Side-Chain Substitutions in a Nanobody Against a Corynebacterium Regulator

The target is a putative HTH3-type transcriptional regulator from Corynebacterium.

Target sequence: MQSPPPDLDWKTYGSALAHRIRLLRVDADMTQEELGQRAGMSRNQVQNFERGHGTGKNGRVLNPTMEKIYQLAYALNVPPAVLLPDVGRKVQPRSSSAEDPPTLEEIQNVDIVWSHAVVRDSESEDAQA

Starting nanobody, numbered sequentially rather than by an antibody scheme: QVQLQESGGGLVQPGSSLRLSCAASGFLFFVSDMHWVRQAPGKGPEWVSIIRSGDGSTNYATSVKGRFSISRDNPSKTLYLQMNSLRPEDSAVYYCARGKPPDDDPSRLFEPKYRGQGTQVTVSS

Structure prediction before any mutation:
Amino acid sequence: MQSPPPDLDWKTYGSALAHRIRLLRVDADMTQEELGQRAGMSRNQVQNFERGHGTGKNGRVLNPTMEKIYQLAYALNVPPAVLLPDVGRKVQPRSSSAEDPPTLEEIQNVDIVWSHAVVRDSESEDAQA
Amino acid sequence: QVQLQESGGGLVQPGSSLRLSCAASGFLFFVSDMHWVRQAPGKGPEWVSIIRSGDGSTNYATSVKGRFSISRDNPSKTLYLQMNSLRPEDSAVYYCARGKPPDDDPSRLFEPKYRGQGTQVTVSS
């Protein structure tokens, strides 16, 4: 039996997601209320998401369901992968995006190449155009 | 802030070709539908072409279909318009513009928030 993986620091992943939601909303020139209307959420839910807060009281860490992530991606008109922290990287205990939040430029420069349904190492990706 | 810089315009003879470029920054280019629009002296604004972000599908105004070709390069955040078989009536300032659904009103594309400063194309003998 393998050792269980370390617990992920969901605070860092929640913060990274919050940053991306705000950045993409501002880029789309939407208010929090407008994003909420498009995503089927209240303005308060959007505000809490952008603060890194989950549902409920006392500052729960933001960890939305897949449904919420796809609702936001649909409303923002972006691929859901754009919302996900650290896409294209191995999952680490802490999100590197939380400590070094990306700019819009950096978000759109992520290049993901999927070959034969299995992710190859970076050398194979570099050999591709 | 959306920044769009058009280039490649000039004075050419009828039947000539030009390629316009538009360098984009300050927004998510790869998920944005992009347009070319133009305005000739004494005329209202005219929509020219669109290239969509998703499937890359294109469409053109009837007046330019078959002569103009829109394309994009997402890694370099650059939009292009290849203009062939130019006619005097193609003379105009050409603007690239960021589209924002669901607002399909072409006049919104002329607002400075959504377009560049333009590049002049003049077709005359």

All structures and binding effects here are a computational model's estimates, presumably reasonable but not measured.

Step 1. Problem: In the binder's CDR3, Arg98 forms a salt bridge and a hydrogen bond with target Asp27, while Tyr114 grazes target Asp29. What is the likely effect of R98A with Y114N? Solution: A predicted loss in binding. The variant has no reliable placement on the target, plausibly because alanine cannot pair with Asp27, though Y114N may contribute.

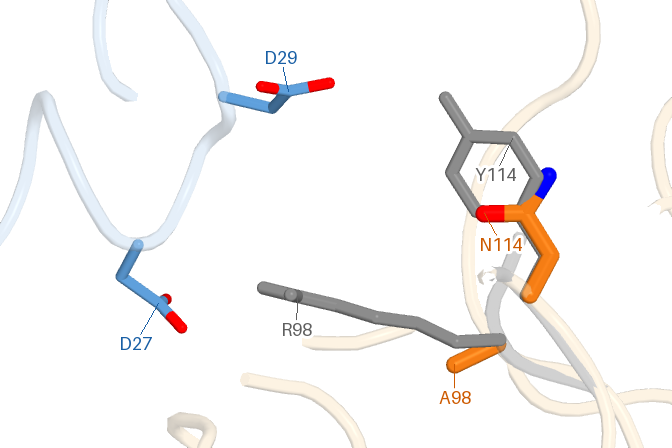
R98A and Y114N are overlaid on the earlier pose near target Asp27 and Asp29, with old side chains gray, new ones orange and target residues blue. Only one of the repeated predictions is pictured each time, with dashes for its possible hydrogen bonds; a bond that most other predictions lack is treated as absent in the text.

Step 2. Problem: Binder Val31, in CDR1, rests against target Val78. Does the nanobody bind better with V31L? Solution: No, it is predicted to bind worse, and no convincing complex forms. Both side chains are hydrophobic, so leucine's shape presumably suits this spot less well.

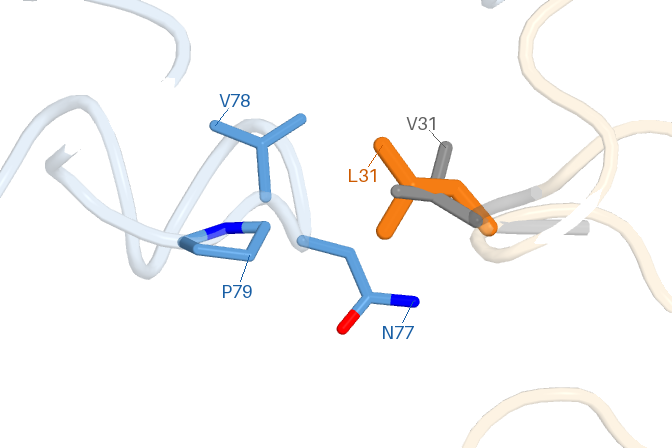
V31L is shown beside target Asn77, Val78 and Pro79.

Step 3. Problem: In CDR1, Gly26 lightly brushes target Asp27 and Leu104, and Phe30 leans on target Gln108. Is binding worse or better with G26L and F30M? Solution: Worse, by prediction, with the binding position uncertain. Leucine may crowd the loop, or methionine may cover Gln108 poorly; the effects cannot be separated.

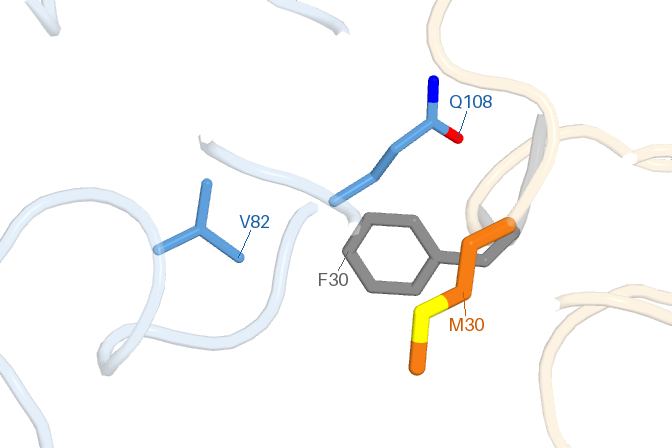
F30M is overlaid on the earlier pose near target Val82 and Gln108.

Step 4. Problem: CDR1 Leu28 nestles against target Leu24, Leu104 and Gln108, while CDR3 Pro101 just reaches target Arg38. What is the likely effect of L28V with P101W? Solution: Binding is predicted to weaken. No dependable arrangement emerges. Valine may be too short to reach the target's helical leucines, or tryptophan too bulky for its place.

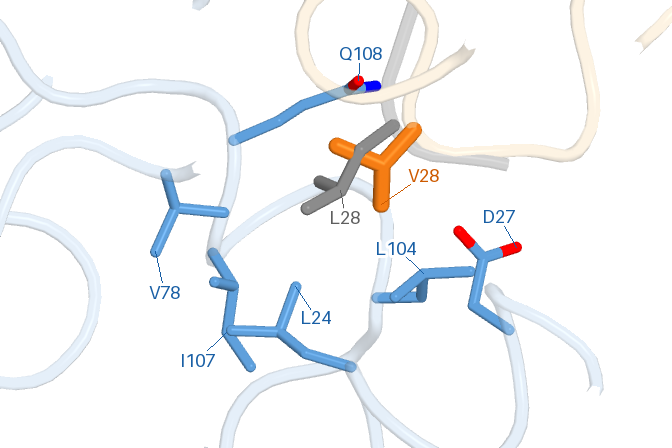
L28V is shown among target Leu24, Leu104, Ile107 and Gln108.

Step 5. Problem: Binder Phe30 contacts target Gln108, and binder Arg98 pairs with target Asp27. Do F30V and R98S improve binding? Solution: No, predicted binding falls, and the model cannot place the variant with confidence. As in step 1, losing the arginine's charge is a plausible but unisolated cause.

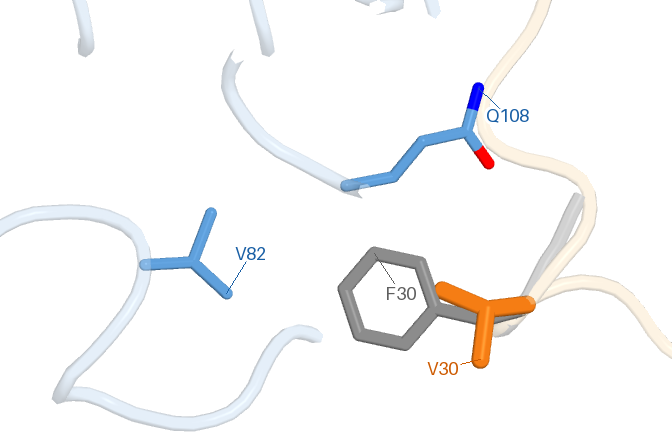
F30V is overlaid on the earlier pose near target Val82 and Gln108.

Step 6. Problem: CDR3 Lys113 makes a salt bridge with target Asp29. Is binding worse or better with K113N? Solution: Worse in the model, with no trustworthy bound position. This lone substitution suggests that the acidic target loop needs a positive partner, which short, neutral asparagine cannot supply. The starting design remains the running best.

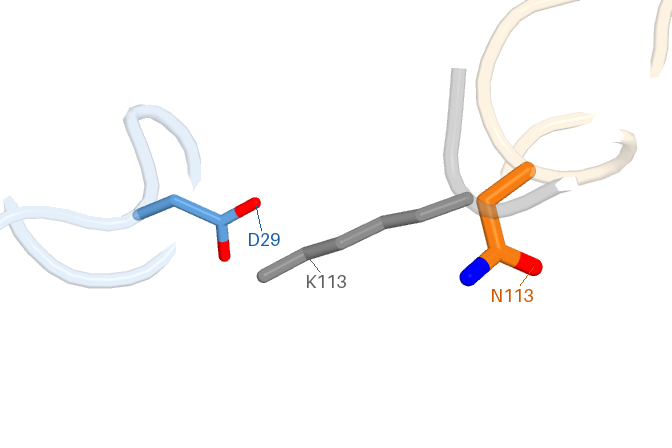
K113N is shown beside target Asp29.

Step 7. Problem: Binder Phe30 lies against target Gln108, and binder Val31 against target Val78. What is the likely effect of F30R with V31F? Solution: A predicted gain in binding, and both substitutions enter the running best. Arg30 hydrogen-bonds to the backbone of target Gln108 and Val110, while Phe31 spreads over target Val78, Pro79 and Val82. Arginine's hydrogen-bond donors probably suit the exposed backbone, and the flat ring the hydrophobic patch, but neither earns sole credit.

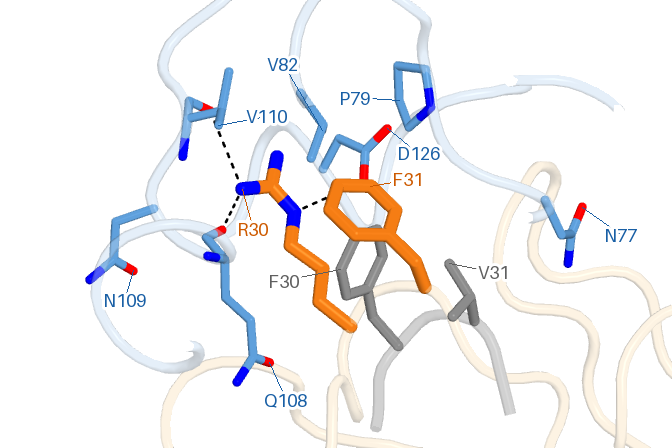
F30R and V31F are shown with target Pro79, Val82, Gln108 and Val110.

Step 8. Problem: Binder Phe31 covers target Val78, Pro79 and Val82, and CDR3 Pro102 presses on target Arg38. Does the nanobody bind better with F31S and P102A? Solution: No, it is expected to bind worse. Ser31 hydrogen-bonds to target Asn77, Ala102 hardly reaches Arg38, and binder Arg30 loses some hydrogen bonding. The new polar contacts seem a poor exchange for buried hydrophobic surface.

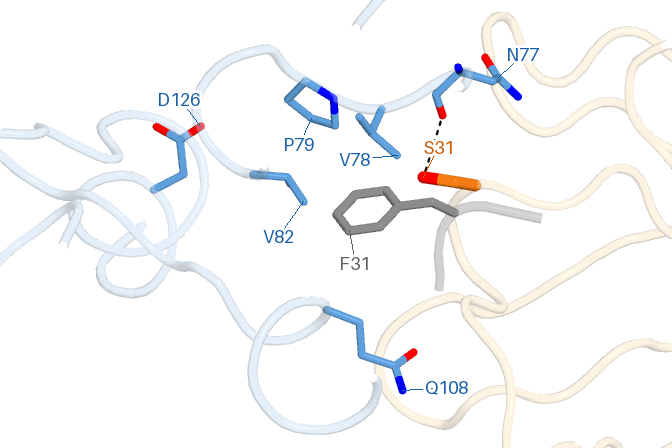
F31S is shown with target Asn77, Val78, Pro79 and Val82.

Step 9. Problem: CDR2 Ser53 skims target Asn77, and binder Pro102 still meets target Arg38. Is binding worse or better with S53Y and P102A? Solution: Better, as computed, and both are carried forward. Tyr53 lies against target Asn77 and Pro79 and hydrogen-bonds to the Asn77 backbone, while binder Leu28 gains packing with target Asp27 and Leu104. Ala102 contacts little. The ring may usefully extend the interface, though removing proline could also relax CDR3.

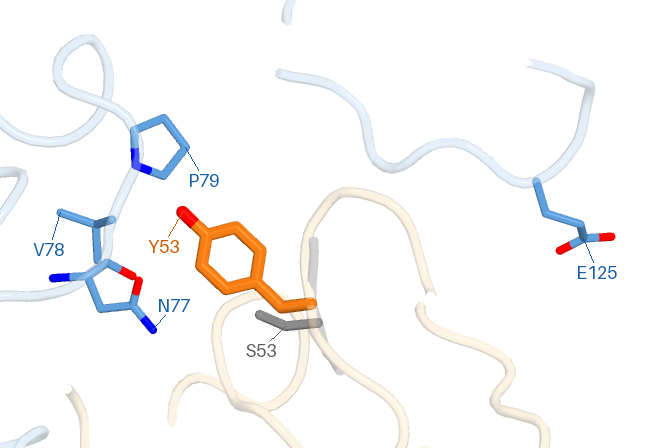
S53Y is shown beside target Asn77, Val78 and Pro79.

Step 10. Problem: Binder Arg30 hydrogen-bonds to the backbone of target Gln108 and Val110, and binder Ala102 grazes target Arg38. What is the likely effect of R30F with A102I? Solution: An expected loss in binding. Ile102 adds packing against target Met30, Glu34 and Arg38, but Phe30 keeps only a hydrogen bond from its own backbone to Gln108. The lost arginine bonds may outweigh that packing, or bulk at 102 may itself be unfavorable.

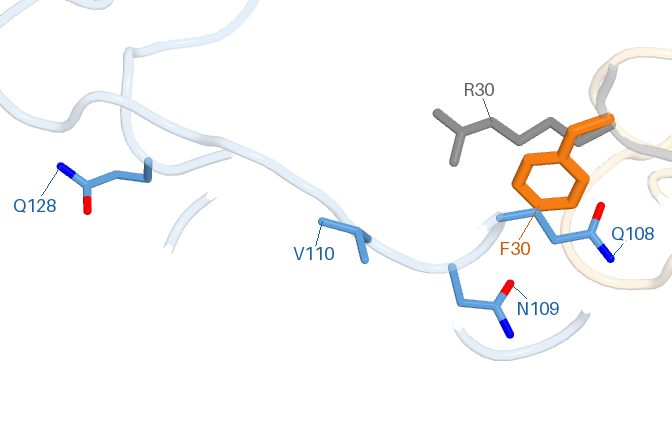
R30F is shown beside target Gln108, Asn109 and Val110.

Step 11. Problem: Binder Leu28 sits among target Asp27, Leu104, Ile107 and Gln108, while CDR2 Gly54 has no stable target contact. Does the nanobody bind better with L28S and G54F? Solution: No, modelled binding is worse. Ser28 gives up the packing on Asp27 and Ile107, and Phe54 finds no lasting partner. Small, polar serine probably underfills a largely hydrophobic site, although G54F may share the blame.

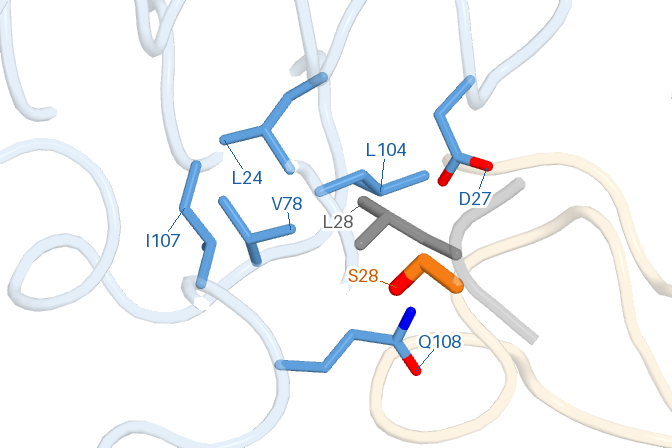
L28S is shown among target Asp27, Leu104, Ile107 and Gln108.

Step 12. Problem: Binder Leu28 still fills that site, and binder Gly54 remains unengaged. Is binding worse or better with L28Q and G54R? Solution: Far worse, by prediction, and no credible complex results. Burying glutamine's polar amide beside target Leu104 and Ile107 could be costly, but the arginine's part is unknown.

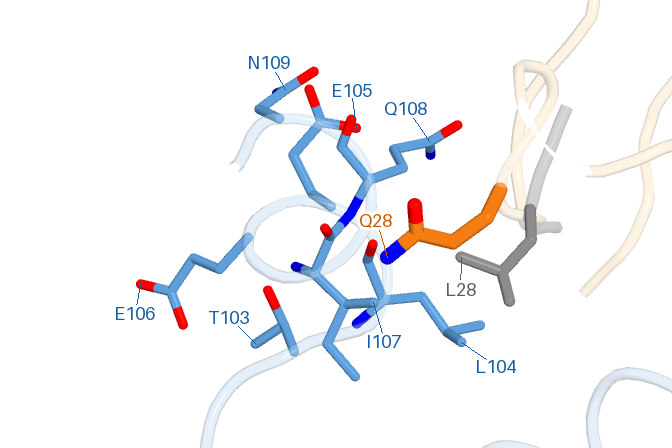
L28Q is overlaid on the earlier pose near target Leu104, Ile107 and Gln108.

Step 13. Problem: Binder Ala102 makes only glancing contact with target Arg38. What is the likely effect of A102G? Solution: A computed gain in binding, so glycine joins the running best. It too scarcely touches Arg38, so local contacts do not explain the gain. Elsewhere, binder Phe31 and Tyr53 settle against target Val78, and Tyr53 loses its hydrogen bond to target Asn77. A more flexible CDR3 may let the binder seat differently.

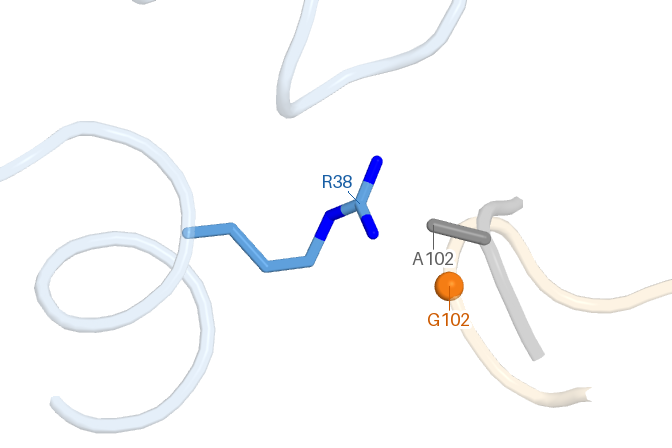
A102G is shown beside target Arg38.

Step 14. Problem: Binder Arg30 engages the backbone of target Gln108 and Val110, and binder Arg98 pairs with target Asp27. Do R30M and R98I improve binding? Solution: No, predicted binding is far worse, with no reliable docking position. Neither nonpolar side chain can replace arginine's polar bonds, so both loops presumably lose an anchor.

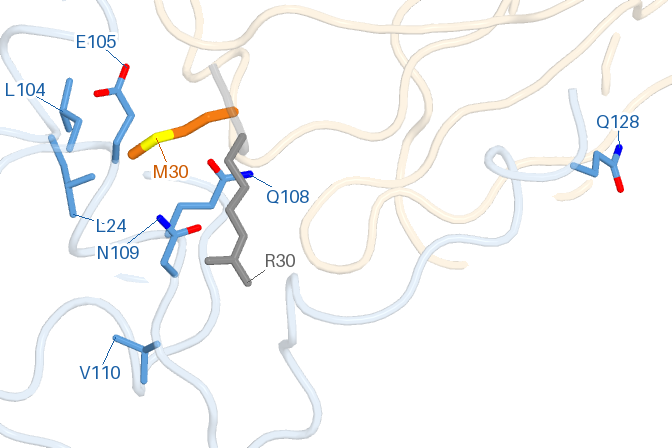
R30M is shown near target Gln108, Asn109 and Val110.

Step 15. Problem: Binder Tyr53 lies across target Asn77, Val78 and Pro79, while binder Gly54 holds no steady contact. Is binding worse or better with Y53S and G54S? Solution: Neither; predicted binding is about the same, and the running best stands. Ser53 hydrogen-bonds to Asn77 and Ser54 stays unengaged. That bond may offset the lost packing, so the ring appears dispensable here.

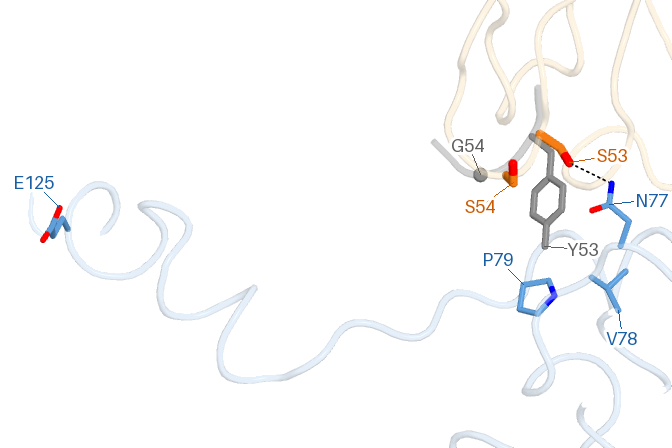
Y53S and G54S are shown near target Asn77, Val78 and Pro79.

Step 16. Problem: Binder Tyr53 covers the same target loop, and binder Gly102 brushes target Arg38. What is the likely effect of Y53F with G102N? Solution: A large predicted loss in binding. Phe53 still meets target Asn77 and Pro79, and Asn102 adds hydrogen bonds with Arg38 and the backbone of target Tyr74, so the contacts do not explain the drop. Losing glycine's flexibility or tyrosine's hydroxyl might matter.

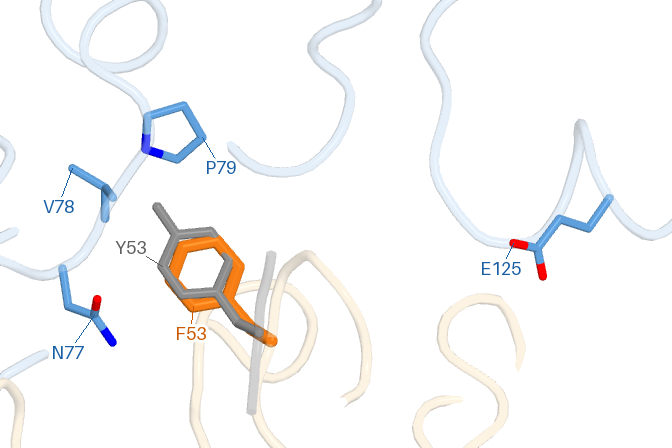
Y53F is shown beside target Asn77, Val78, Pro79 and Glu125.

The best design overall comes from step 13 and differs from the start by F30R, V31F, S53Y and P102G. It is predicted to bind far better than the start, with moderate confidence in its modelled interface.

Final sequence: QVQLQESGGGLVQPGSSLRLSCAASGFLFRFSDMHWVRQAPGKGPEWVSIIRYGDGSTNYATSVKGRFSISRDNPSKTLYLQMNSLRPEDSAVYYCARGKPGDDDPSRLFEPKYRGQGTQVTVSS

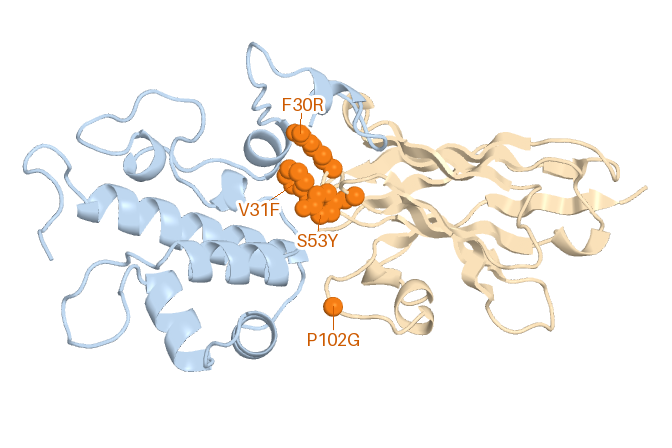
The whole final complex shows the target in pale blue and the binder in pale orange, with side chains that differ from the start as orange spheres.

The predictions favor a CDR1 that combines hydrophobic packing with hydrogen bonds: Leu28 against target Leu104 and Ile107, Arg30 reaching the backbone of target Gln108 and Val110, and aromatic Phe31 over target Val78, Pro79 and Val82. They also favor positive charges facing the target's acids, especially binder Lys113 at Asp29 and probably Arg98 at Asp27. Binder Lys100 and framework Lys77 pair with target Glu34 and Glu105, respectively, though neither is varied. Binder position 53 appears to accept tyrosine or serine beside target Asn77, and position 102 does best as glycine.

The clearest things to avoid in the binder are leucine at 31 and loss of the charge at 113. Paired substitutions also argue, less directly, against smaller or polar residues at 28, serine at 31, larger residues at 102, and replacing Arg30 or Arg98.